A binder for this DUF2294 family protein from Sulfolobaceae faces a problem of mixed chemistry. The site is a largely nonpolar surface of helices, strands and loops, interrupted by charged and polar groups. Covering hydrocarbon releases water favorably, but covering a polar group is costly unless it finds a new partner.

Target sequence: MKLILNAIEELSSSIIEWYGNYVKKIVVGGKSFSDKRENEEVIYLLVLDKVSKISIFSRGEIFLFFYNKLLKSKTIDQFKSKYGSLPKILGIVLSPKELEYEIPLVDYVMKNGYVLFDREVEENG

Starting minibinder, 63 residues: SAETFEELAEKFKKEFPEVIEKHYDSLKKQFDELVKKKGPEPAEVIIVLVVLTIPFKEKYGFP

The predicted pose of the binder on its target:
């Protein structure tokens, strides 16, 4: 069982609990997630409705709030024990319309990442 | 939102000083062009994400 996946799922549960229907999609990418090296950086793309009016820097503070909650969990204790470091998670928080900006890293994660949550699938399926 | 790249770069100095130092001229050129094409708010979002991705591209070799 991958410790990084447990951490990402716990982080995602907290975000979904807090923002509810505003969470449109969560996609996770990077070498640690797609490779067997769990101590490498993970890209966490959160598609959150109505954030376009919030500065990109304040969105980083929103992500950091949930990351800090994760750091207090037993899941992170297990991660630190195994790897000697905290998980390196880069949080990117965008509105649905901002996915259209053609940012290469965002496009790469959207095409090649693991879709952890997708409200369109949840509502239709 | 930042109206100039210099203003935006000050916000990165604490977290990404090496990225700003190495890539300043290129980022400024991109920001100035994006302001002309899309306006300052989209330009800021795009350049912030470019700055965030540079360490990944250098370390991991993304396309």
């Amino acid at each position: 069982m991958k410790l990084i996946l447990n951490a990402i799922e716990e982080l995602s549960s907290s975000i979904i609990e807090w923002y509810g229907n505003y969470v449109k999609k969560i996609v996770v990418g990077g070498k640690s997630f797609s490779d067997k090296r769990e101590n490498e950086e993970v890209i966490y793309l959160l598609v959150l409705d109505k954030v376009s009016k919030i500065s990109i820097f304040s969105r980083g503070e929103i992500f950091l709030f949930f990351y800090n909650k994760l750091l207090k969990s037993k899941t992170i204790d297990q991660f630190k024990s195994k790897y000697g470091s905290l998980p390196k998670i880069l949080g990117i928080v965008l509105s649905p319309k901002e996915l259209e900006y053609e940012i290469p890293l965002v496009d790469y994660v959207m095409k090649n990442g693991y879709v952890l949550f997708d409200r369109e699938v949840e509502e239709n399926g | 939102s930042a109206e100039t790249f210099e203003e935006l770069a000050e916000k990165f100095k604490k977290e990404f000083p090496e990225v700003i130092e190495k890539h300043y001229d290129s980022l400024k050129k991109q920001f100035d062009e994006l302001v002309k094409k899309k306006g300052p708010e989209p330009a800021e979002v795009i350049i912030v994400l470019v700055v965030l991705t540079i360490p990944f591209k250098e370390k991991y070799g993304f396309p």

All structures and binding outcomes here come from computation, not from measurement. The binder lays its third helix along the site, while its first helix meets target F57 and its C-terminal loop reaches target Y108. Each mutant is made from the running best, initially the starting design, and is carried forward only if it ranks higher.

## Mutant 1

L8F+F56M is a probable impairment of predicted binding. In the starting binder, first-helix L8 rests on target F57, and third-helix F56 covers target E41, I43 and L90. The mutant cannot be placed reliably, so its contacts cannot show whether the added ring or the lost one matters.

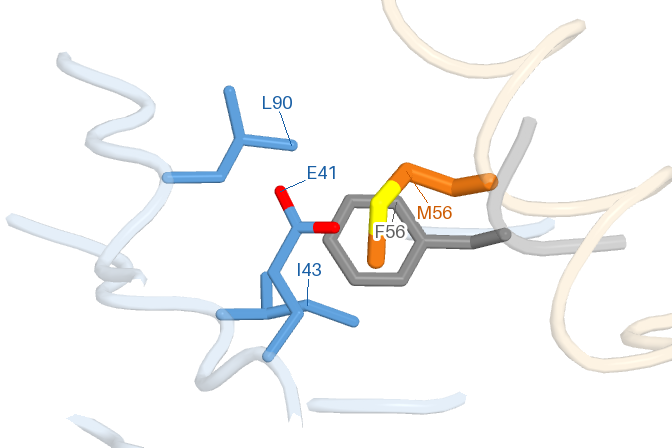
F56M beside target E41, I43 and L90, with the old side chain gray, the new one orange and target residues blue. Throughout, dashed lines are the polar contacts of just the one model drawn; the text follows the consensus of the predictions, so the two can differ.

## Mutant 2

The I46L+P63L mutant is predicted to bind less strongly than the running best. Binder I46, in the third helix, lies against target Y101 and I103, and the terminal P63 against target Y108. Both replacements remain nonpolar, which suggests a problem of shape or flexibility, although no dependable pose confirms it.

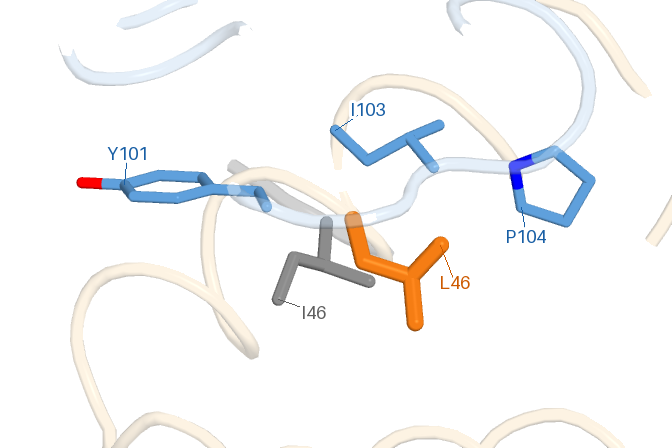
I46L with target Y101, I103 and P104.

## Mutant 3

If you make V45M+K59E in this binder, predicted binding goes down. Both positions lie in the third helix, where V45 meets target Y101 and K59 has no lasting partner. The mutant's placement is uncertain, leaving the longer side chain and the charge reversal both under suspicion.

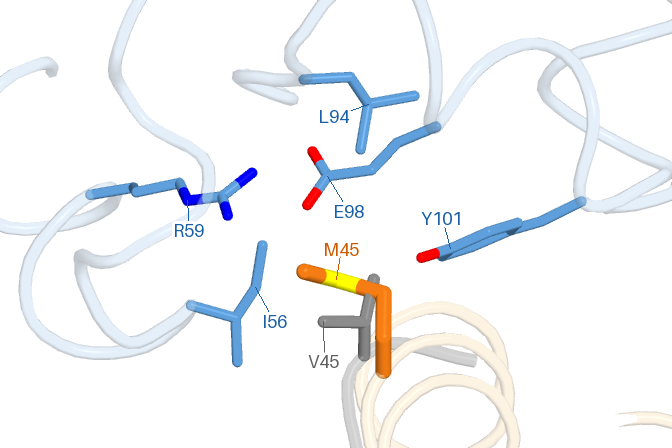
V45M among target I56, R59, L94, E98 and Y101.

## Mutant 4

The model suggests that L8I+P42A leaves affinity about where it was. Binder I8 takes over leucine's contact with target F57, and A42, early in the third helix, takes over proline's with target Y101. Similar nonpolar groups apparently serve here. The starting design remains the running best.

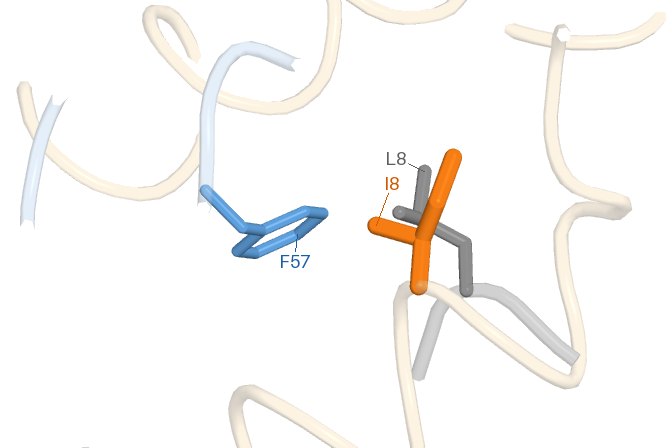
L8I next to target F57.

## Mutant 5

The P55Y+Y60K mutant is a keeper, predicted to bind far better. Late in the third helix, Y60 gives up packing against target K31 and a hydrogen bond to target E40, and K60 instead forms a salt bridge with target E41. Binder Y55 only grazes that glutamate, where P55 has no steady contact. Proline lacks the backbone NH that helices use for hydrogen bonding, so its removal may steady the helix, though neither mutation is tested alone. Both are carried forward.

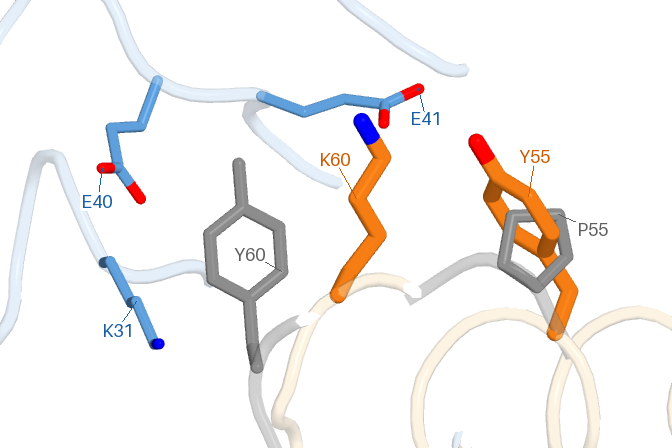
P55Y+Y60K with target K31, E40 and E41.

## Mutant 6

For V48Y+L49S+T53Y, the prediction is a probable severe impairment. In the middle of the third helix, V48 contacts target I56 and F57, and L49 contacts target L94, I103 and V106. Binder T53 fits against target P104 and L105, hydrogen-bonding to the latter's backbone. No reliable pose emerges; plausibly the tyrosines crowd the interface while serine leaves a polar gap.

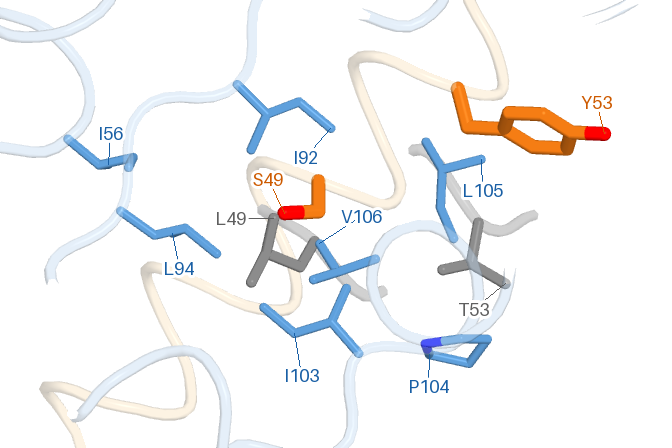
L49S+T53Y amid target I56, I92, L94, I103, P104, L105 and V106.

## Mutant 7

Assessed against the target, I46F+V50R is expected to bind less strongly than the running best. Binder position 46 trades target Y101 for target I103, while neighboring R50 loses valine's light touch on that isoleucine. The displaced packing may be responsible, or the charge introduced near a nonpolar patch.

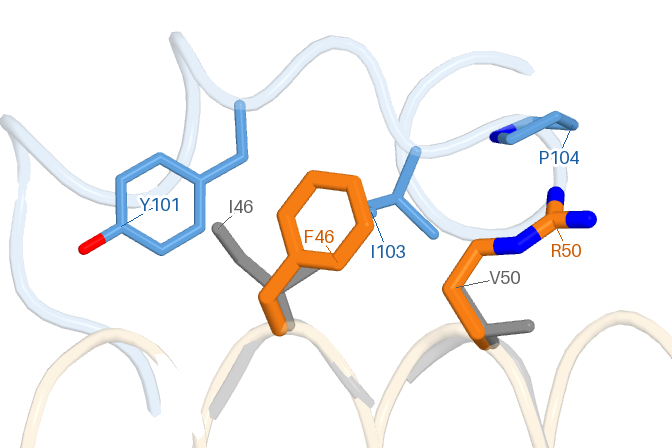
I46F+V50R near target Y101, I103 and P104.

## Mutant 8

Make P42L+Y55H+F56D, and computed binding falls sharply. Binder P42 and Y55 merely brush target Y101 and E41, respectively, whereas F56 nestles among target E41, I43, L90 and L105. The mutant has no trustworthy pose, but an aspartate facing hydrocarbon and another acid is a likely liability.

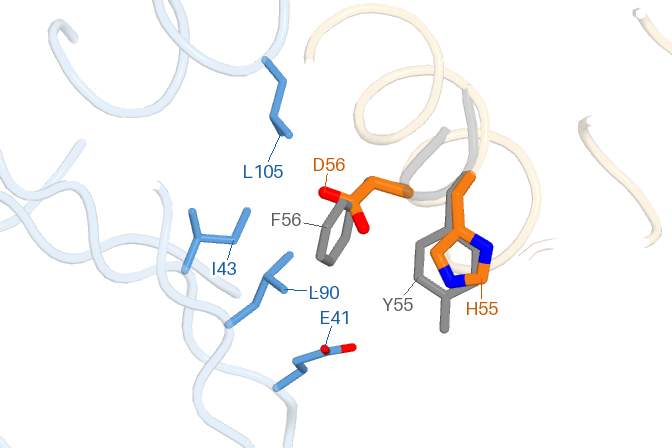
Y55H+F56D laid onto the earlier design's pose, with target E41, I43, L90 and L105.

## Mutant 9

The model suggests that E44K+K60I+F62L leaves affinity lower than before. Third-helix E44 hydrogen-bonds to target S55 and leans on target F57; K44 only skims target I56. Binder I60 replaces the salt bridge with a backbone hydrogen bond to target K31. In the terminal loop, L62 also meets that lysine, abandoning phenylalanine's contacts with target G30, I43 and Y108. Any of these losses could contribute.

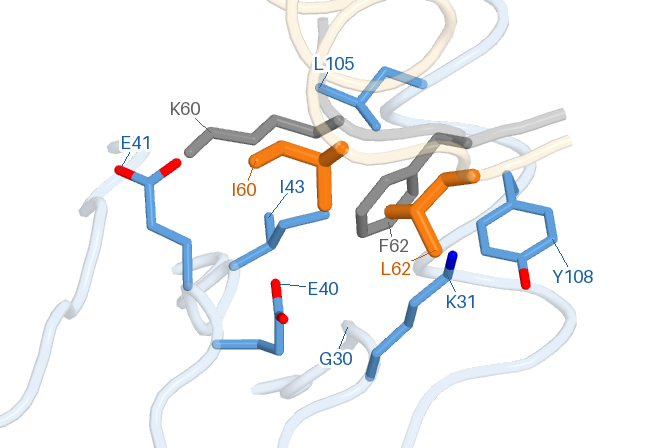
K60I+F62L with target G30, K31, E40, E41, I43, L105 and Y108.

## Mutant 10

The T53G+F56D mutant is one to drop, with far worse predicted binding. Binder G53 loses threonine's hydrogen bond and scarcely reaches target L105, while D56 puts a negative charge close to target E41. Lost packing and repulsion probably compound each other.

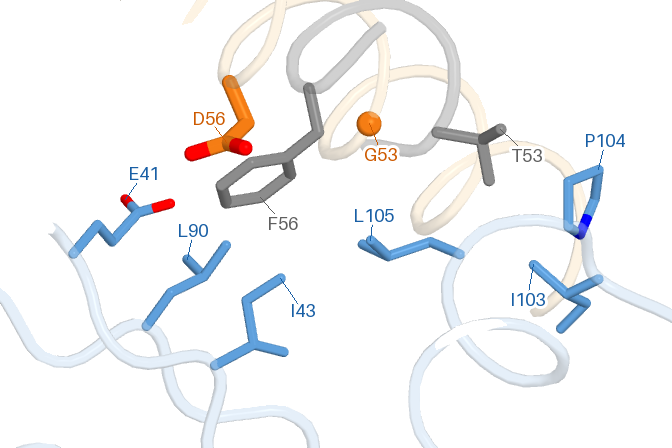
T53G+F56D with target E41, I43, L90, I103, P104 and L105.

## Mutant 11

Y55N+F62E probably impairs modelled binding, and by a wide margin. Neither new side chain holds a contact, so binder position 62 no longer covers target G30, I43 and Y108. The pose shifts, and a new salt bridge from binder K38 to target E102 apparently cannot make up for the missing aromatic rings.

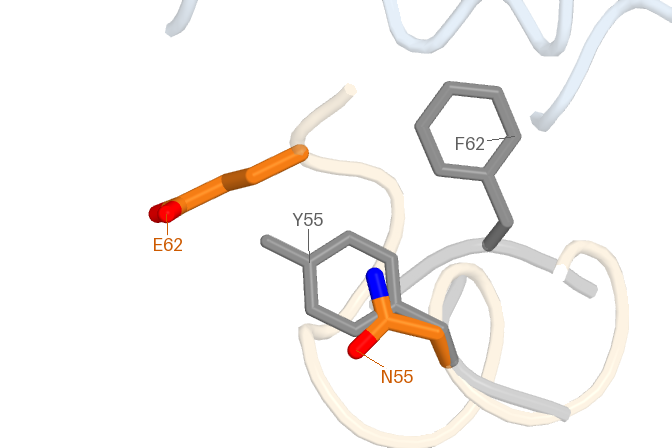
Y55N+F62E, with the old binder laid onto the new pose.

## Mutant 12

The L27I+F56L mutant is computed to bind less strongly than the running best. Binder position 27, in the second helix, has no steady target contact in either form. Binder L56 retains target I43 and L105 but loses target E41 and L90, suggesting that this position needs phenylalanine's reach as well as its hydrophobicity.

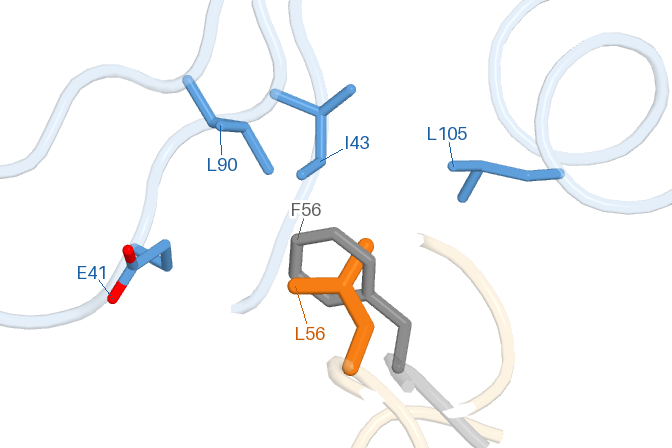
F56L among target E41, I43, L90 and L105.

## Mutant 13

If you make I46Y+L52W+F56W, expected binding drops steeply. The binder adopts a different pose: position 46 moves from target Y101 to I103 and P104, position 52 from target I92 to I56, F57 and G60, and position 56 from its usual partners to target L64. Three enlarged side chains on the third helix may be more than the original fit can hold.

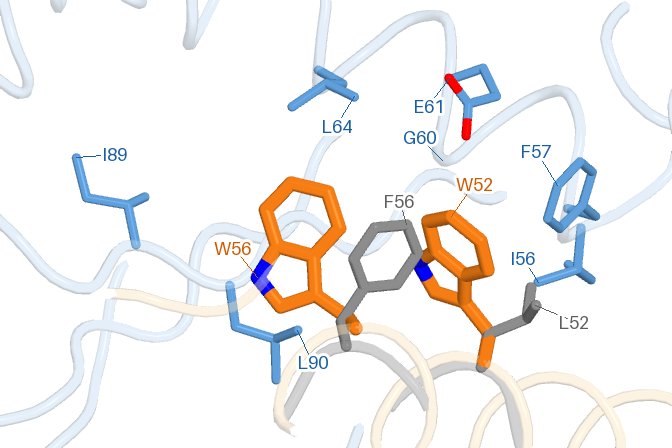
L52W+F56W, with the old binder laid onto the new pose, near target I56, F57, G60, E61, L64, I89 and L90.

## Mutant 14

According to the model, V48G+F56L leaves affinity lower than before. Binder G48 keeps only a trace of valine's contact with target I56 and none with target F57. The pose changes, and binder L56 finds no steady partner. Removing bulk at two points probably unseats the helix.

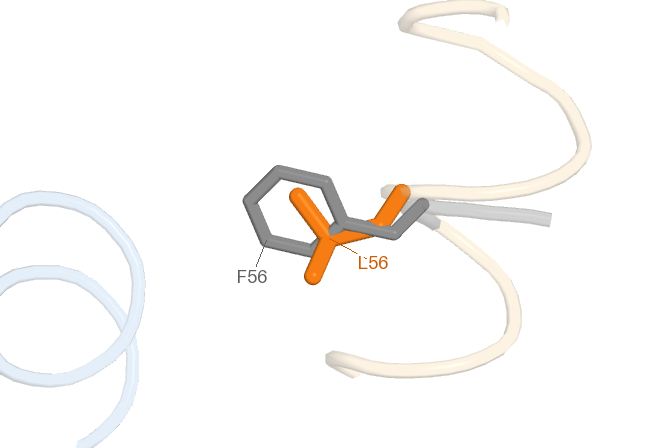
F56L, with the old binder laid onto the new pose.

## Mutant 15

The L8I+F12L+K60Y mutant is one to keep, with better predicted binding. First-helix I8 and L12 both preserve contact with target F57. Binder Y60 lies against target K31 and E41, exchanging lysine's salt bridge for a hydrogen bond to the glutamate. That glutamate also gains a hydrogen bond from binder Y55 and a salt bridge from binder K59. This network may explain the gain, though no mutation is isolated. All three are carried forward.

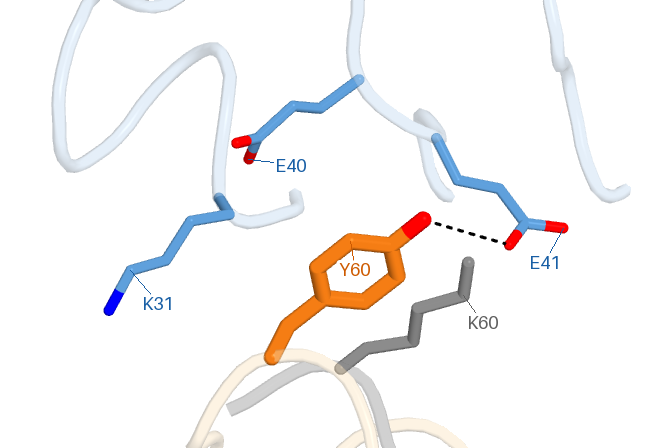
K60Y beside target K31, E40 and E41.

## Mutant 16

E3L+P42A is a probable improvement in computed binding. In the binder's N-terminal loop, E3 hardly reaches target F57, whereas L3 settles against the ring. Binder A42, like proline, just brushes target Y101, and E44 gains hydrogen bonds to target S55 and the backbone of target I56. Leucine's hydrophobic contact is a plausible cause, but is not tested separately. Both mutations join the running best.

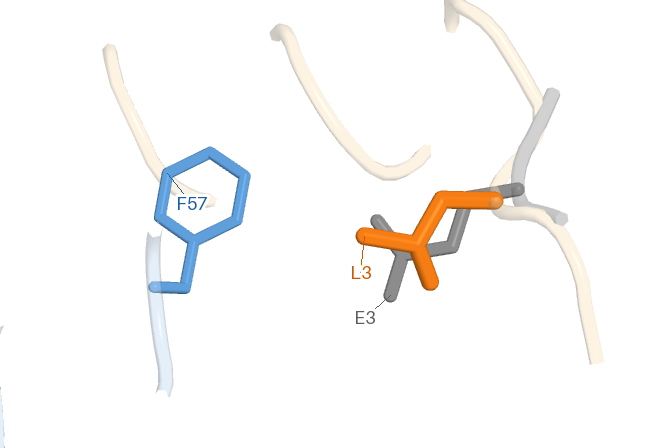
E3L next to target F57.

## Mutant 17

The L3K+E44Y+V50Y mutant is predicted to hold the target less strongly than the running best. Binder K3 lets go of target F57, and Y44 covers target S55, I56 and F57 without glutamate's hydrogen bonds. Closer packing of binder Y50 against target I103 seems insufficient compensation.

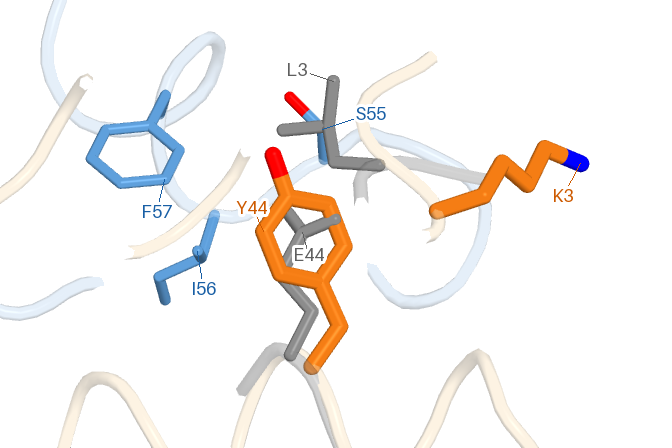
L3K+E44Y with target S55, I56 and F57.

## Mutant 18

Make T53L+Y60H, and predicted binding goes down a long way. Binder L53 still meets target P104 and L105 but has no hydroxyl for the backbone hydrogen bond. Binder H60 keeps a hydrogen bond to target E41 without tyrosine's packing, and the terminal loop loses contact with target G30, P104 and L105. Covering a backbone group without satisfying it may be part of the cost.

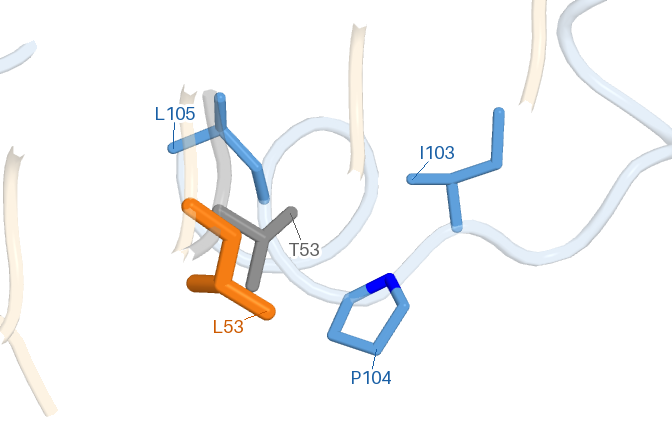
T53L beside target I103, P104 and L105.

## Mutant 19

The model suggests that L3S+E44M leaves affinity lower than before. Binder S3 no longer holds target F57, while M44 still lies against target I56 and F57 but loses glutamate's hydrogen bonds. Both changes plausibly mismatch the local chemistry, and their effects cannot be separated.

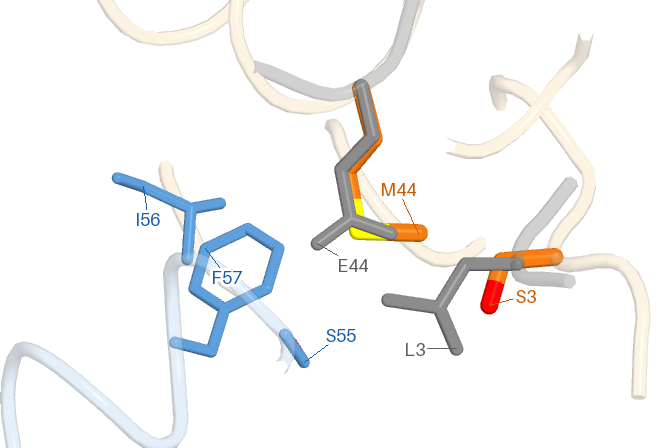
L3S+E44M with target S55, I56 and F57.

## The resulting design

The best design overall is mutant 16, predicted to bind far better than the start. It differs from the start by E3L+L8I+F12L+P42A+P55Y, position 60 having returned to tyrosine.

Final sequence: SALTFEEIAEKLKKEFPEVIEKHYDSLKKQFDELVKKKGPEAAEVIIVLVVLTIYFKEKYGFP

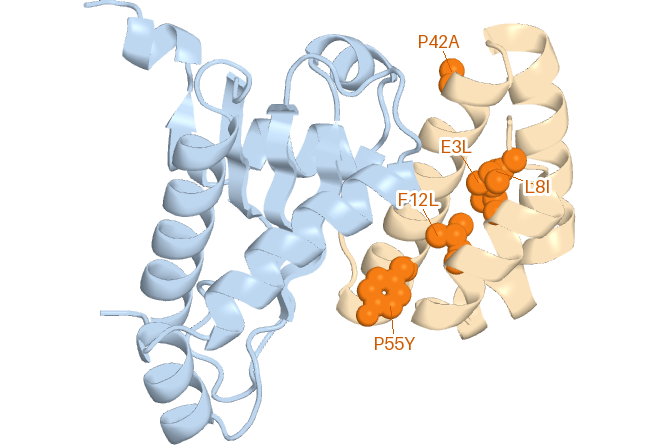
The final complex, with the target pale blue, the binder pale orange and side chains that differ from the start as orange spheres.

The predictions favor a closely fitted nonpolar face on the binder's third helix. Its aliphatic V45, I46, V48, L49 and L52 cover the surface around target I56, I92, L94 and Y101, while binder F56 spans target E41, I43, L90 and L105. On one flank, binder L3, I8 and L12 gather around target F57; on the other, the rings of binder F62 and P63 cover target L105 and Y108.

They also favor a partner for the polar groups under the binder: glutamate at binder position 44 for target S55 and the I56 backbone, threonine at 53 for the target L105 backbone, and tyrosines at 55 and 60 with lysine at 59 for target E41.

Because every mutant combines mutations, the cautions are inferences. The predictions argue against proline at binder position 55, acids at 56 or 62, polar side chains at 3 or 49, giving up the hydrogen bonds at 44 or 53, and either shrinking or greatly enlarging the central nonpolar side chains.